Side-chain substitutions in an antibody Fv designed against a Coxiella DUF2007 protein

The target, a DUF2007 domain-containing protein from Coxiella, has the sequence: MIIIETYTDAVDAYNAKALLESNGIHCELKNHLLSGEPLEKIELSVGEKDVKLARDVLANAMGENNH

The starting antibody Fv has the sequence: VH: QVQLVQSGAEVKKPGSSVKVSCKASSYTLLIGLLSWVRQAPGQGLEYLGYIFLPVDLINYNDKFKGRVTITADKSTSTAYMELSSLRSEDTAVYYCARDGASDFRGPSYVWGQGTMVTVSS VL: DVVMTQSPLSLPVTLGQPASISCRSSQSLVYGGGYGALYWFQQRPGQSPRRLIYKVSNRDSGVPDRFSGSGSGTDFTLKISRVEAEDVGVYYCMQRSLESHTFGQGTKLEIK

The predicted pose of the binder on its target:
Amino acid sequence: MIIIETYTDAVDAYNAKALLESNGIHCELKNHLLSGEPLEKIELSVGEKDVKLARDVLANAMGENNH
Amino acid sequence: QVQLVQSGAEVKKPGSSVKVSCKASSYTLLIGLLSWVRQAPGQGLEYLGYIFLPVDLINYNDKFKGRVTITADKSTSTAYMELSSLRSEDTAVYYCARDGASDFRGPSYVWGQGTMVTVSS
Amino acid sequence: DVVMTQSPLSLPVTLGQPASISCRSSQSLVYGGGYGALYWFQQRPGQSPRRLIYKVSNRDSGVPDRFSGSGSGTDFTLKISRVEAEDVGVYYCMQRSLESHTFGQGTKLEIK
């Protein structure tokens, strides 16, 4: 599993997971709390074979409201 | 571009119910946190509740928790908010609003056009 | 139960002058939704609101750079460096988490 994105907002993390799954891409979310820090870090990972497609899917979705 | 289109204005009698629809132009409803917010004439914005389909979570503002029901139909990309036991104080514009992925370049926060609900005898 | 308190509630401003709106939360916004929990919205007369700022300080696409957001913890500020006629309206801060959404009372910006 390769980390392709990190989030500090659970809504963003779960939206990204749902988007990848709707495109047939298996992905996982993993929380990593920094010791002594109030920040929550959520890592999105996919299988090595899916890295390029997953990044393309996320980039297209992230761009849909930019322009 | 994502758009949210709401059902038309309604005039209701006290004690009845209203059901407002919010249709997304694409699958974005399935990937967003969709909130319902109202605004009484001349007043501020008031949160009613949300539905967050990625995790099958529904949340209600405790003020409305006996009277508000939020549902969604994934096959039609449409969400609904039903407010029961209507009172004159419920006269307001009702908005749906979607919070998508909100990183530096993610989809924007999108509001529907609003639905005027008038409660009068 | 996060309470968001805005000040001032009424803000008359001369065209071309700066404006500043304060928003204070009853709890630190670091947990729950992280720093992504604080938004600013603009509602022009007769229109639906629109988001201006997300994650405290990030402008949405199409928002002029005269708008800036700042703050941390419980204290947040929206600034307009030079007010224009089109900036008339009501400005709301909002905190958002999976547990609650709370708007401030709104600040009505008017040209004097």

The site includes the target's helical residues Val11, Asp12, Tyr14, Asn15, Ala18 and Leu19, with Asp9 in the preceding loop. Antibody residues are marked HC (heavy chain) or LC (light chain) and numbered sequentially along each chain; unmarked residues belong to the target. Initially, HC Leu33, HC Phe52 and LC Arg96 surround Val11, while HC Phe52, HC Pro54 and HC Val55 cover Tyr14. Salt bridges join LC Arg96 to Asp9 and LC Lys55 to Asp12.

Each candidate is built from and compared with the template, the best design so far. All structures and outcomes are computed, and none has experimental confirmation.

The HC Val55Ala/Asp103Ser candidate is predicted to be beneficial and becomes the template. HC Ala55 in CDR-H2 still rests against Tyr14, whereas HC Ser103 in CDR-H3 only grazes Met62, against which the aspartate packs. Removing a negative charge may suit this acidic surface, but the effects of the two substitutions cannot be separated.

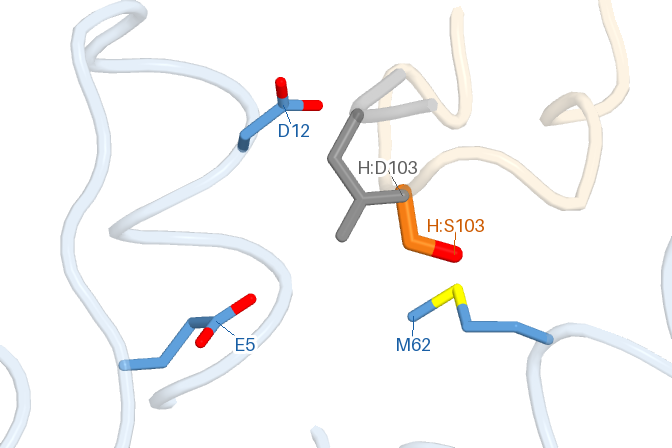
HC Asp103Ser is shown with the old side chain in gray, the new in orange, and target Glu5, Asp12 and Met62 in blue. Here and below, any dashes link polar atoms that lie close in one sampled model; the text counts only contacts that most of the models share.

With HC Leu30Asp/Phe52Tyr/Asp99Asn, predicted binding deteriorates sharply, and the complex cannot be modelled reliably. In the template, HC Phe52 lies against Val11 and Tyr14, while HC Leu30 and HC Asp99 merely brush Ala18 and Asn15, respectively. A hydroxyl or a charge beside these nonpolar side chains may be costly to desolvate, although no single substitution can be blamed.

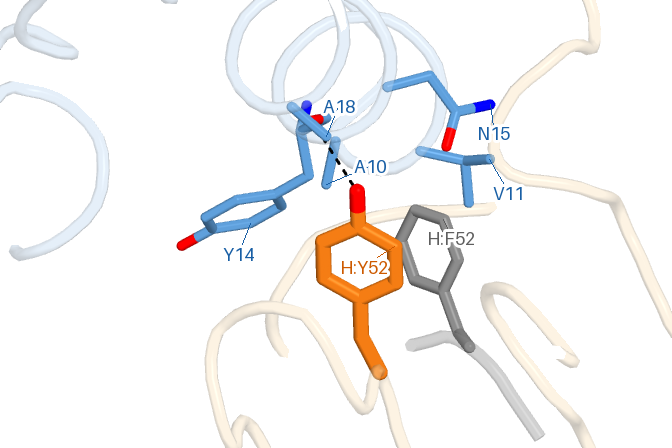
HC Phe52Tyr is shown with target Val11, Tyr14, Asn15 and Ala18.

Following HC Leu33Ile/LC Gly34Met, the antibody is expected to bind more weakly. HC Ile33 retains contact with Val11, but LC Met34 gives up the glycine's light contacts with Thr8, Asp9 and Glu40, and HC Ile31 loses its packing against Ala18. Either the altered branching or the added bulk could disturb the fit.

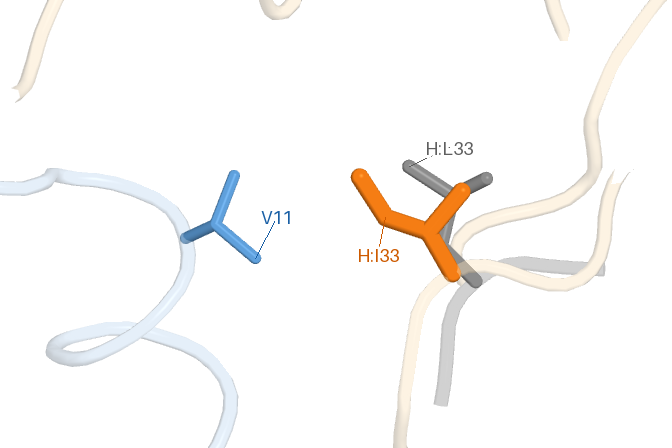
HC Leu33Ile is shown with target Val11.

The computed effect of LC Tyr35Gln is inconsequential, and the template stands. The tyrosine only skims Glu40, and the glutamine finds no lasting partner, so the ring seems to contribute little. A backbone hydrogen bond from HC Ser102 to Asp12 also disappears without evident cost.

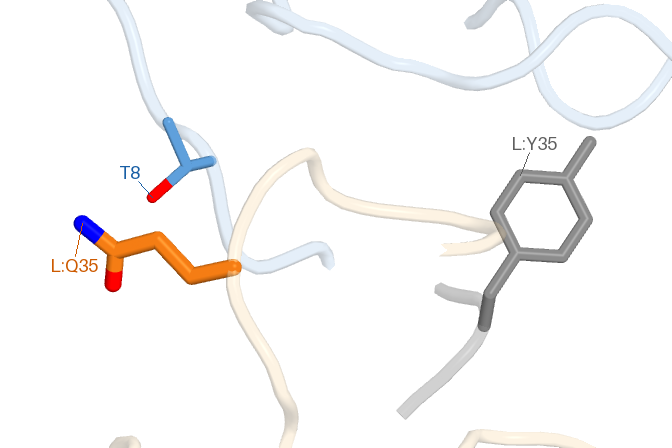
LC Tyr35Gln is shown with target Thr8, the old antibody superposed on the new pose.

With HC Tyr27Thr, predicted binding holds steady, and the substitution is not retained. This CDR-H1 tyrosine has no persistent target contact in the template, and the threonine just reaches Glu64, which suggests that little is at stake in the exchange.

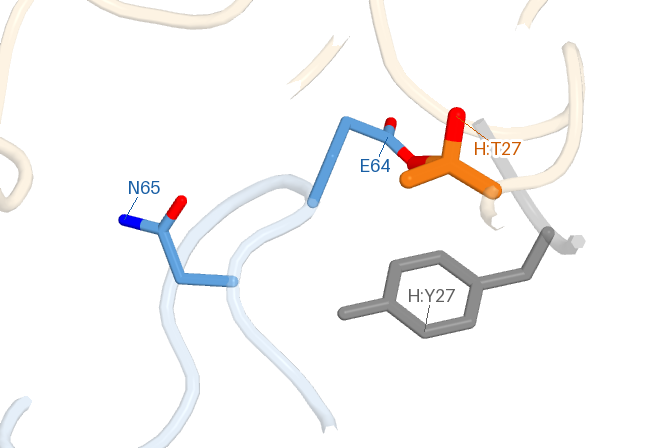
HC Tyr27Thr is shown with target Glu64 and Asn65.

Following HC Ser103Asn, the antibody is expected to bind about as strongly as before, so the serine stays. The asparagine adds a marginal contact with Ala61 to that with Met62, while the pose shifts and HC Gly100 loses a backbone hydrogen bond to Asn15. Either small, neutral, polar side chain appears acceptable here.

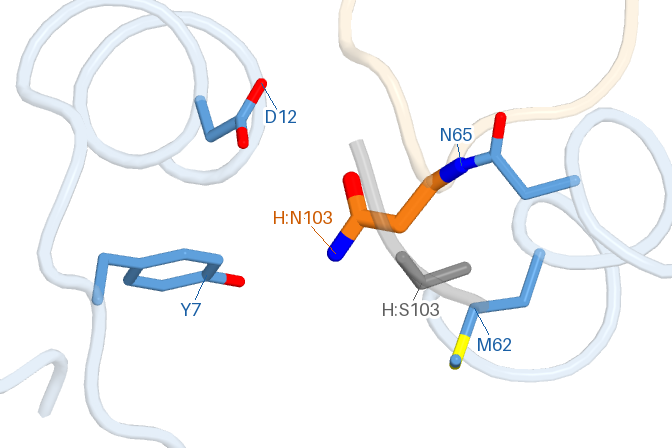
HC Ser103Asn is shown with target Tyr7, Asp12, Met62 and Asn65.

The HC Tyr27Val/Leu33Ile/Ser108Leu candidate is predicted to be severely detrimental and yields no dependable pose. Of the replaced residues, only HC Leu33 steadily contacts the target, at Val11. Isoleucine at this position now features in two weaker candidates, which casts suspicion on it, but both carry other substitutions.

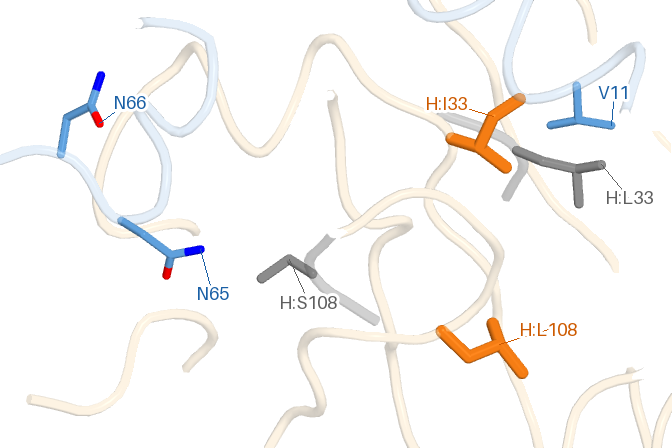
HC Leu33Ile/Ser108Leu is shown with target Val11, Asn65 and Asn66.

With HC Tyr27Ser/Ala55Asn, modelled binding falls far below that of the template, and the antibody's placement becomes uncertain. HC Tyr27 lacks a stable contact and tolerates threonine, whereas HC Ala55 sits against Tyr14. A polar amide beside that ring is therefore the likelier cause, although it is not tested alone.

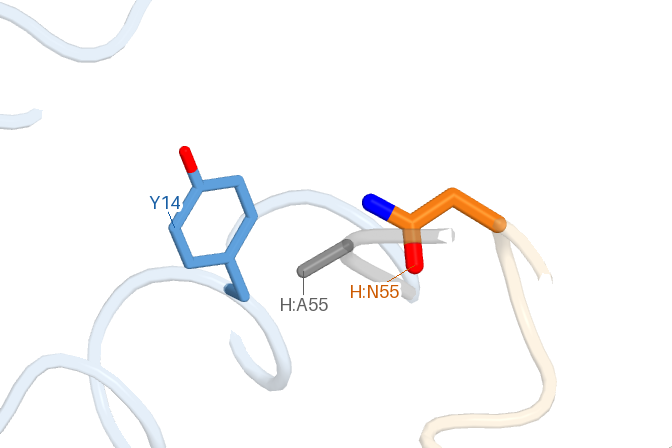
HC Ala55Asn is shown with target Tyr14, the candidate superposed on the template's pose.

Following HC Leu30Thr/HC Phe104Met/LC Val30Leu, the antibody is expected to bind more strongly, and all three substitutions enter the template. LC Leu30 packs against Leu39, whereas the shorter valine has no regular partner. HC Thr30 grazes Ala18 as its predecessor does, neither residue at HC 104 holds a contact, and HC Ser102 loses its backbone hydrogen bond to Asp12. The new hydrophobic contact is a plausible but unproven source of the gain.

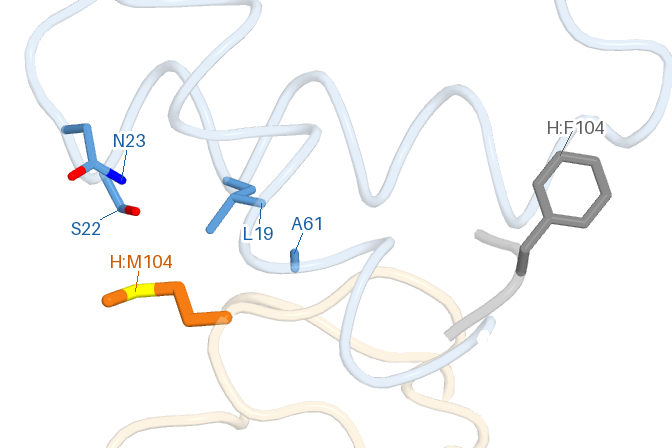
HC Phe104Met is shown with target Leu19, Ser22, Asn23 and Ala61, the old antibody superposed on the new pose.

The computed effect of LC Arg96Asn is detrimental. The CDR-L3 arginine both pairs with Asp9 and leans on Val11, and the short, neutral asparagine does neither. The pose shifts, and LC Leu98 leaves Ala10. New hydrogen bonds from HC Ser102 to Asp12 and packing of LC Tyr35 against Val11 apparently fail to compensate.

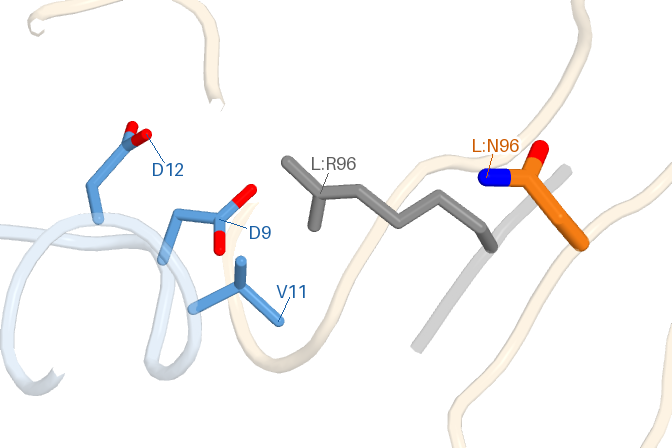
LC Arg96Asn is shown with target Asp9, Val11 and Asp12.

With HC Asp99Glu, predicted binding improves greatly, and this candidate becomes the template. The local contacts do not explain the result: the aspartate lightly touches Asn15, and the glutamate brings its negative charge close to Asp12, which should be unfavorable. Elsewhere, however, the CDR-H1 backbone gains hydrogen bonds to the target's C-terminal loop, from HC Ser26 and HC Tyr27 to Asn66 and from HC Thr28 to Glu64. The longer side chain may act indirectly, by favoring a loop arrangement that permits these bonds.

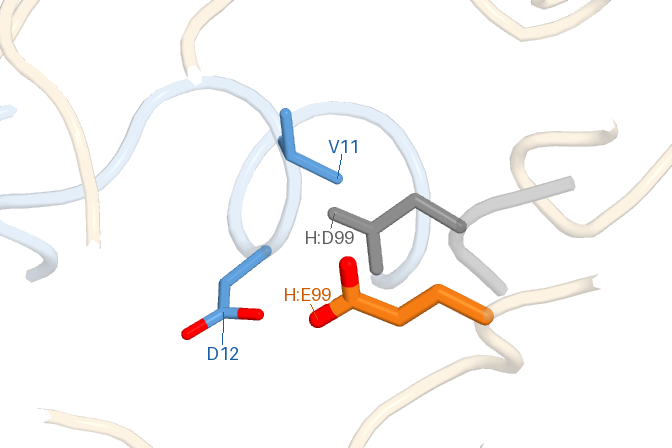
HC Asp99Glu is shown with target Val11 and Asp12.

Following HC Ser103Tyr, the antibody is expected to bind more weakly. The serine, which now rests against Asn60, gives way to a ring that contacts Asn15, Ala16 and Leu19, and HC Ser102 gains a hydrogen bond to Asp12. Yet the CDR-H1 backbone bonds to Glu64 and Asn66 are lost, suggesting that they are worth more than the added packing.

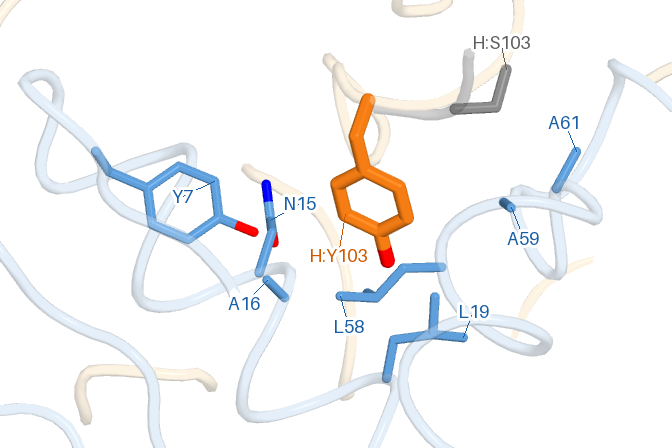
HC Ser103Tyr is shown with target residues including Asn15, Ala16 and Leu19.

The LC Arg96Ile candidate is predicted to be strongly detrimental, with no trustworthy model of the complex. In the current template, the arginine bridges both Asp9 and Asp12 while touching Val11. Isoleucine offers nonpolar surface but no charge, so this result, like that for asparagine, points to a need for a long, basic side chain.

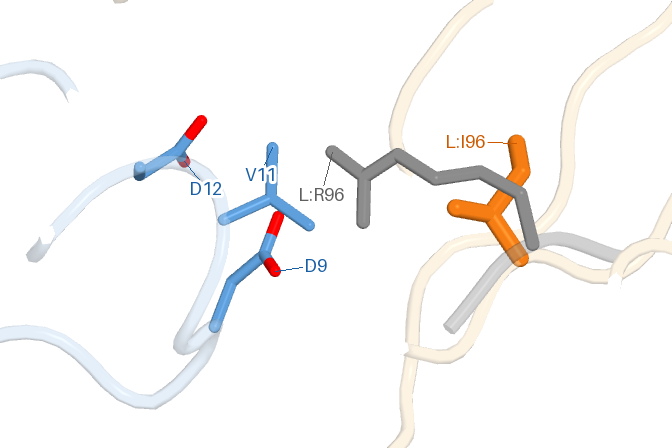
LC Arg96Ile is shown with target Asp9, Val11 and Asp12, the candidate superposed on the template's pose.

With HC Gly32Asp/HC Pro54Trp/LC Arg96Tyr, computed binding deteriorates steeply, and no clear pose emerges. In the template, the HC Gly32 backbone hydrogen-bonds to Asn15, and HC Pro54 fits against Tyr14 and Ala18. Larger residues could crowd the helix at either position, although losing the LC Arg96 salt bridges might alone account for the decline.

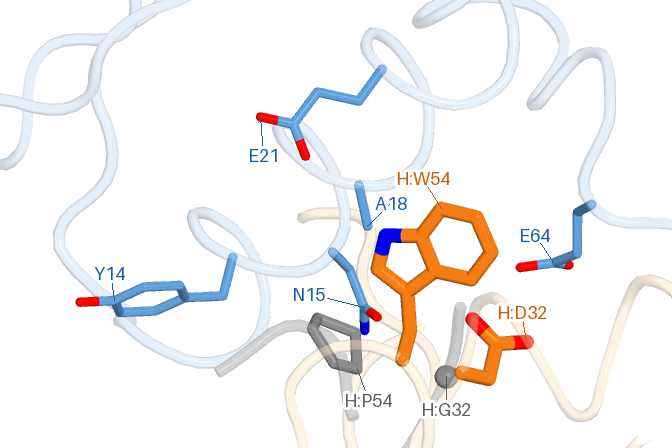
HC Gly32Asp/Pro54Trp is shown with target residues including Tyr14, Asn15 and Ala18, the candidate superposed on the template's pose.

Following HC Phe52Met/HC Gly100Asn/LC Lys55Arg, the antibody is expected to bind far more weakly, and its position is unresolved. In the template, HC Phe52 spans Val11, Tyr14 and Asn15, HC Gly100 skims Asn15 and Glu64, and LC Lys55 pairs with Asp9 and Asp12. Since charge is conserved, the lost ring or the altered size of the other residues may be responsible.

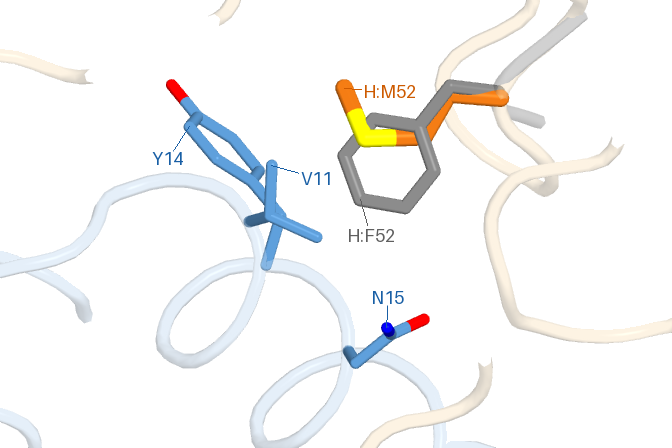
HC Phe52Met is shown with target Val11, Tyr14 and Asn15, the candidate superposed on the template's pose.

The best design overall carries HC Leu30Thr/Val55Ala/Asp99Glu/Asp103Ser/Phe104Met and LC Val30Leu. Its interface is modelled with confidence, and its predicted binding is far better than that of the starting Fv. Its sequence is: VH: QVQLVQSGAEVKKPGSSVKVSCKASSYTLTIGLLSWVRQAPGQGLEYLGYIFLPADLINYNDKFKGRVTITADKSTSTAYMELSSLRSEDTAVYYCAREGASSMRGPSYVWGQGTMVTVSS VL: DVVMTQSPLSLPVTLGQPASISCRSSQSLLYGGGYGALYWFQQRPGQSPRRLIYKVSNRDSGVPDRFSGSGSGTDFTLKISRVEAEDVGVYYCMQRSLESHTFGQGTKLEIK

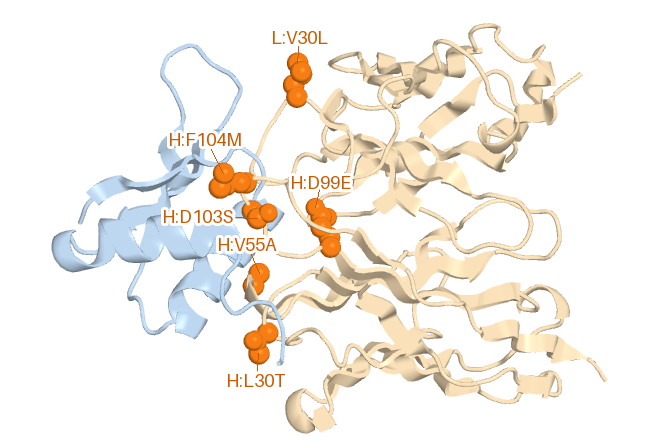
The final complex is shown with the target in pale blue, the antibody in pale orange, and the side chains that differ from the start as orange spheres.

Against this target, the predictions favor a nonpolar surface over the helix, flanked by positive charge. HC Leu33 and LC Leu98 cover Val11, the aromatic HC Phe52 spans Val11, Tyr14 and Asn15, and the compact HC Pro54 and HC Ala55 meet Tyr14. LC Lys55 and LC Arg96 complement Asp9 and Asp12, and single substitutions directly support keeping the arginine. Glutamate is strongly preferred to aspartate at HC 99, where it accompanies backbone bonding between CDR-H1 and the C-terminal loop, and leucine at LC 30 may add useful packing against Leu39.

The predictions disfavor a neutral residue at LC 96 and a bulky ring at HC 103, where a small polar side chain serves better. Less certainly, because the evidence comes from combined substitutions, they also disfavor added bulk, added polarity or altered shape at HC 32, 33, 52, 54 and 55, where the antibody meets the helix.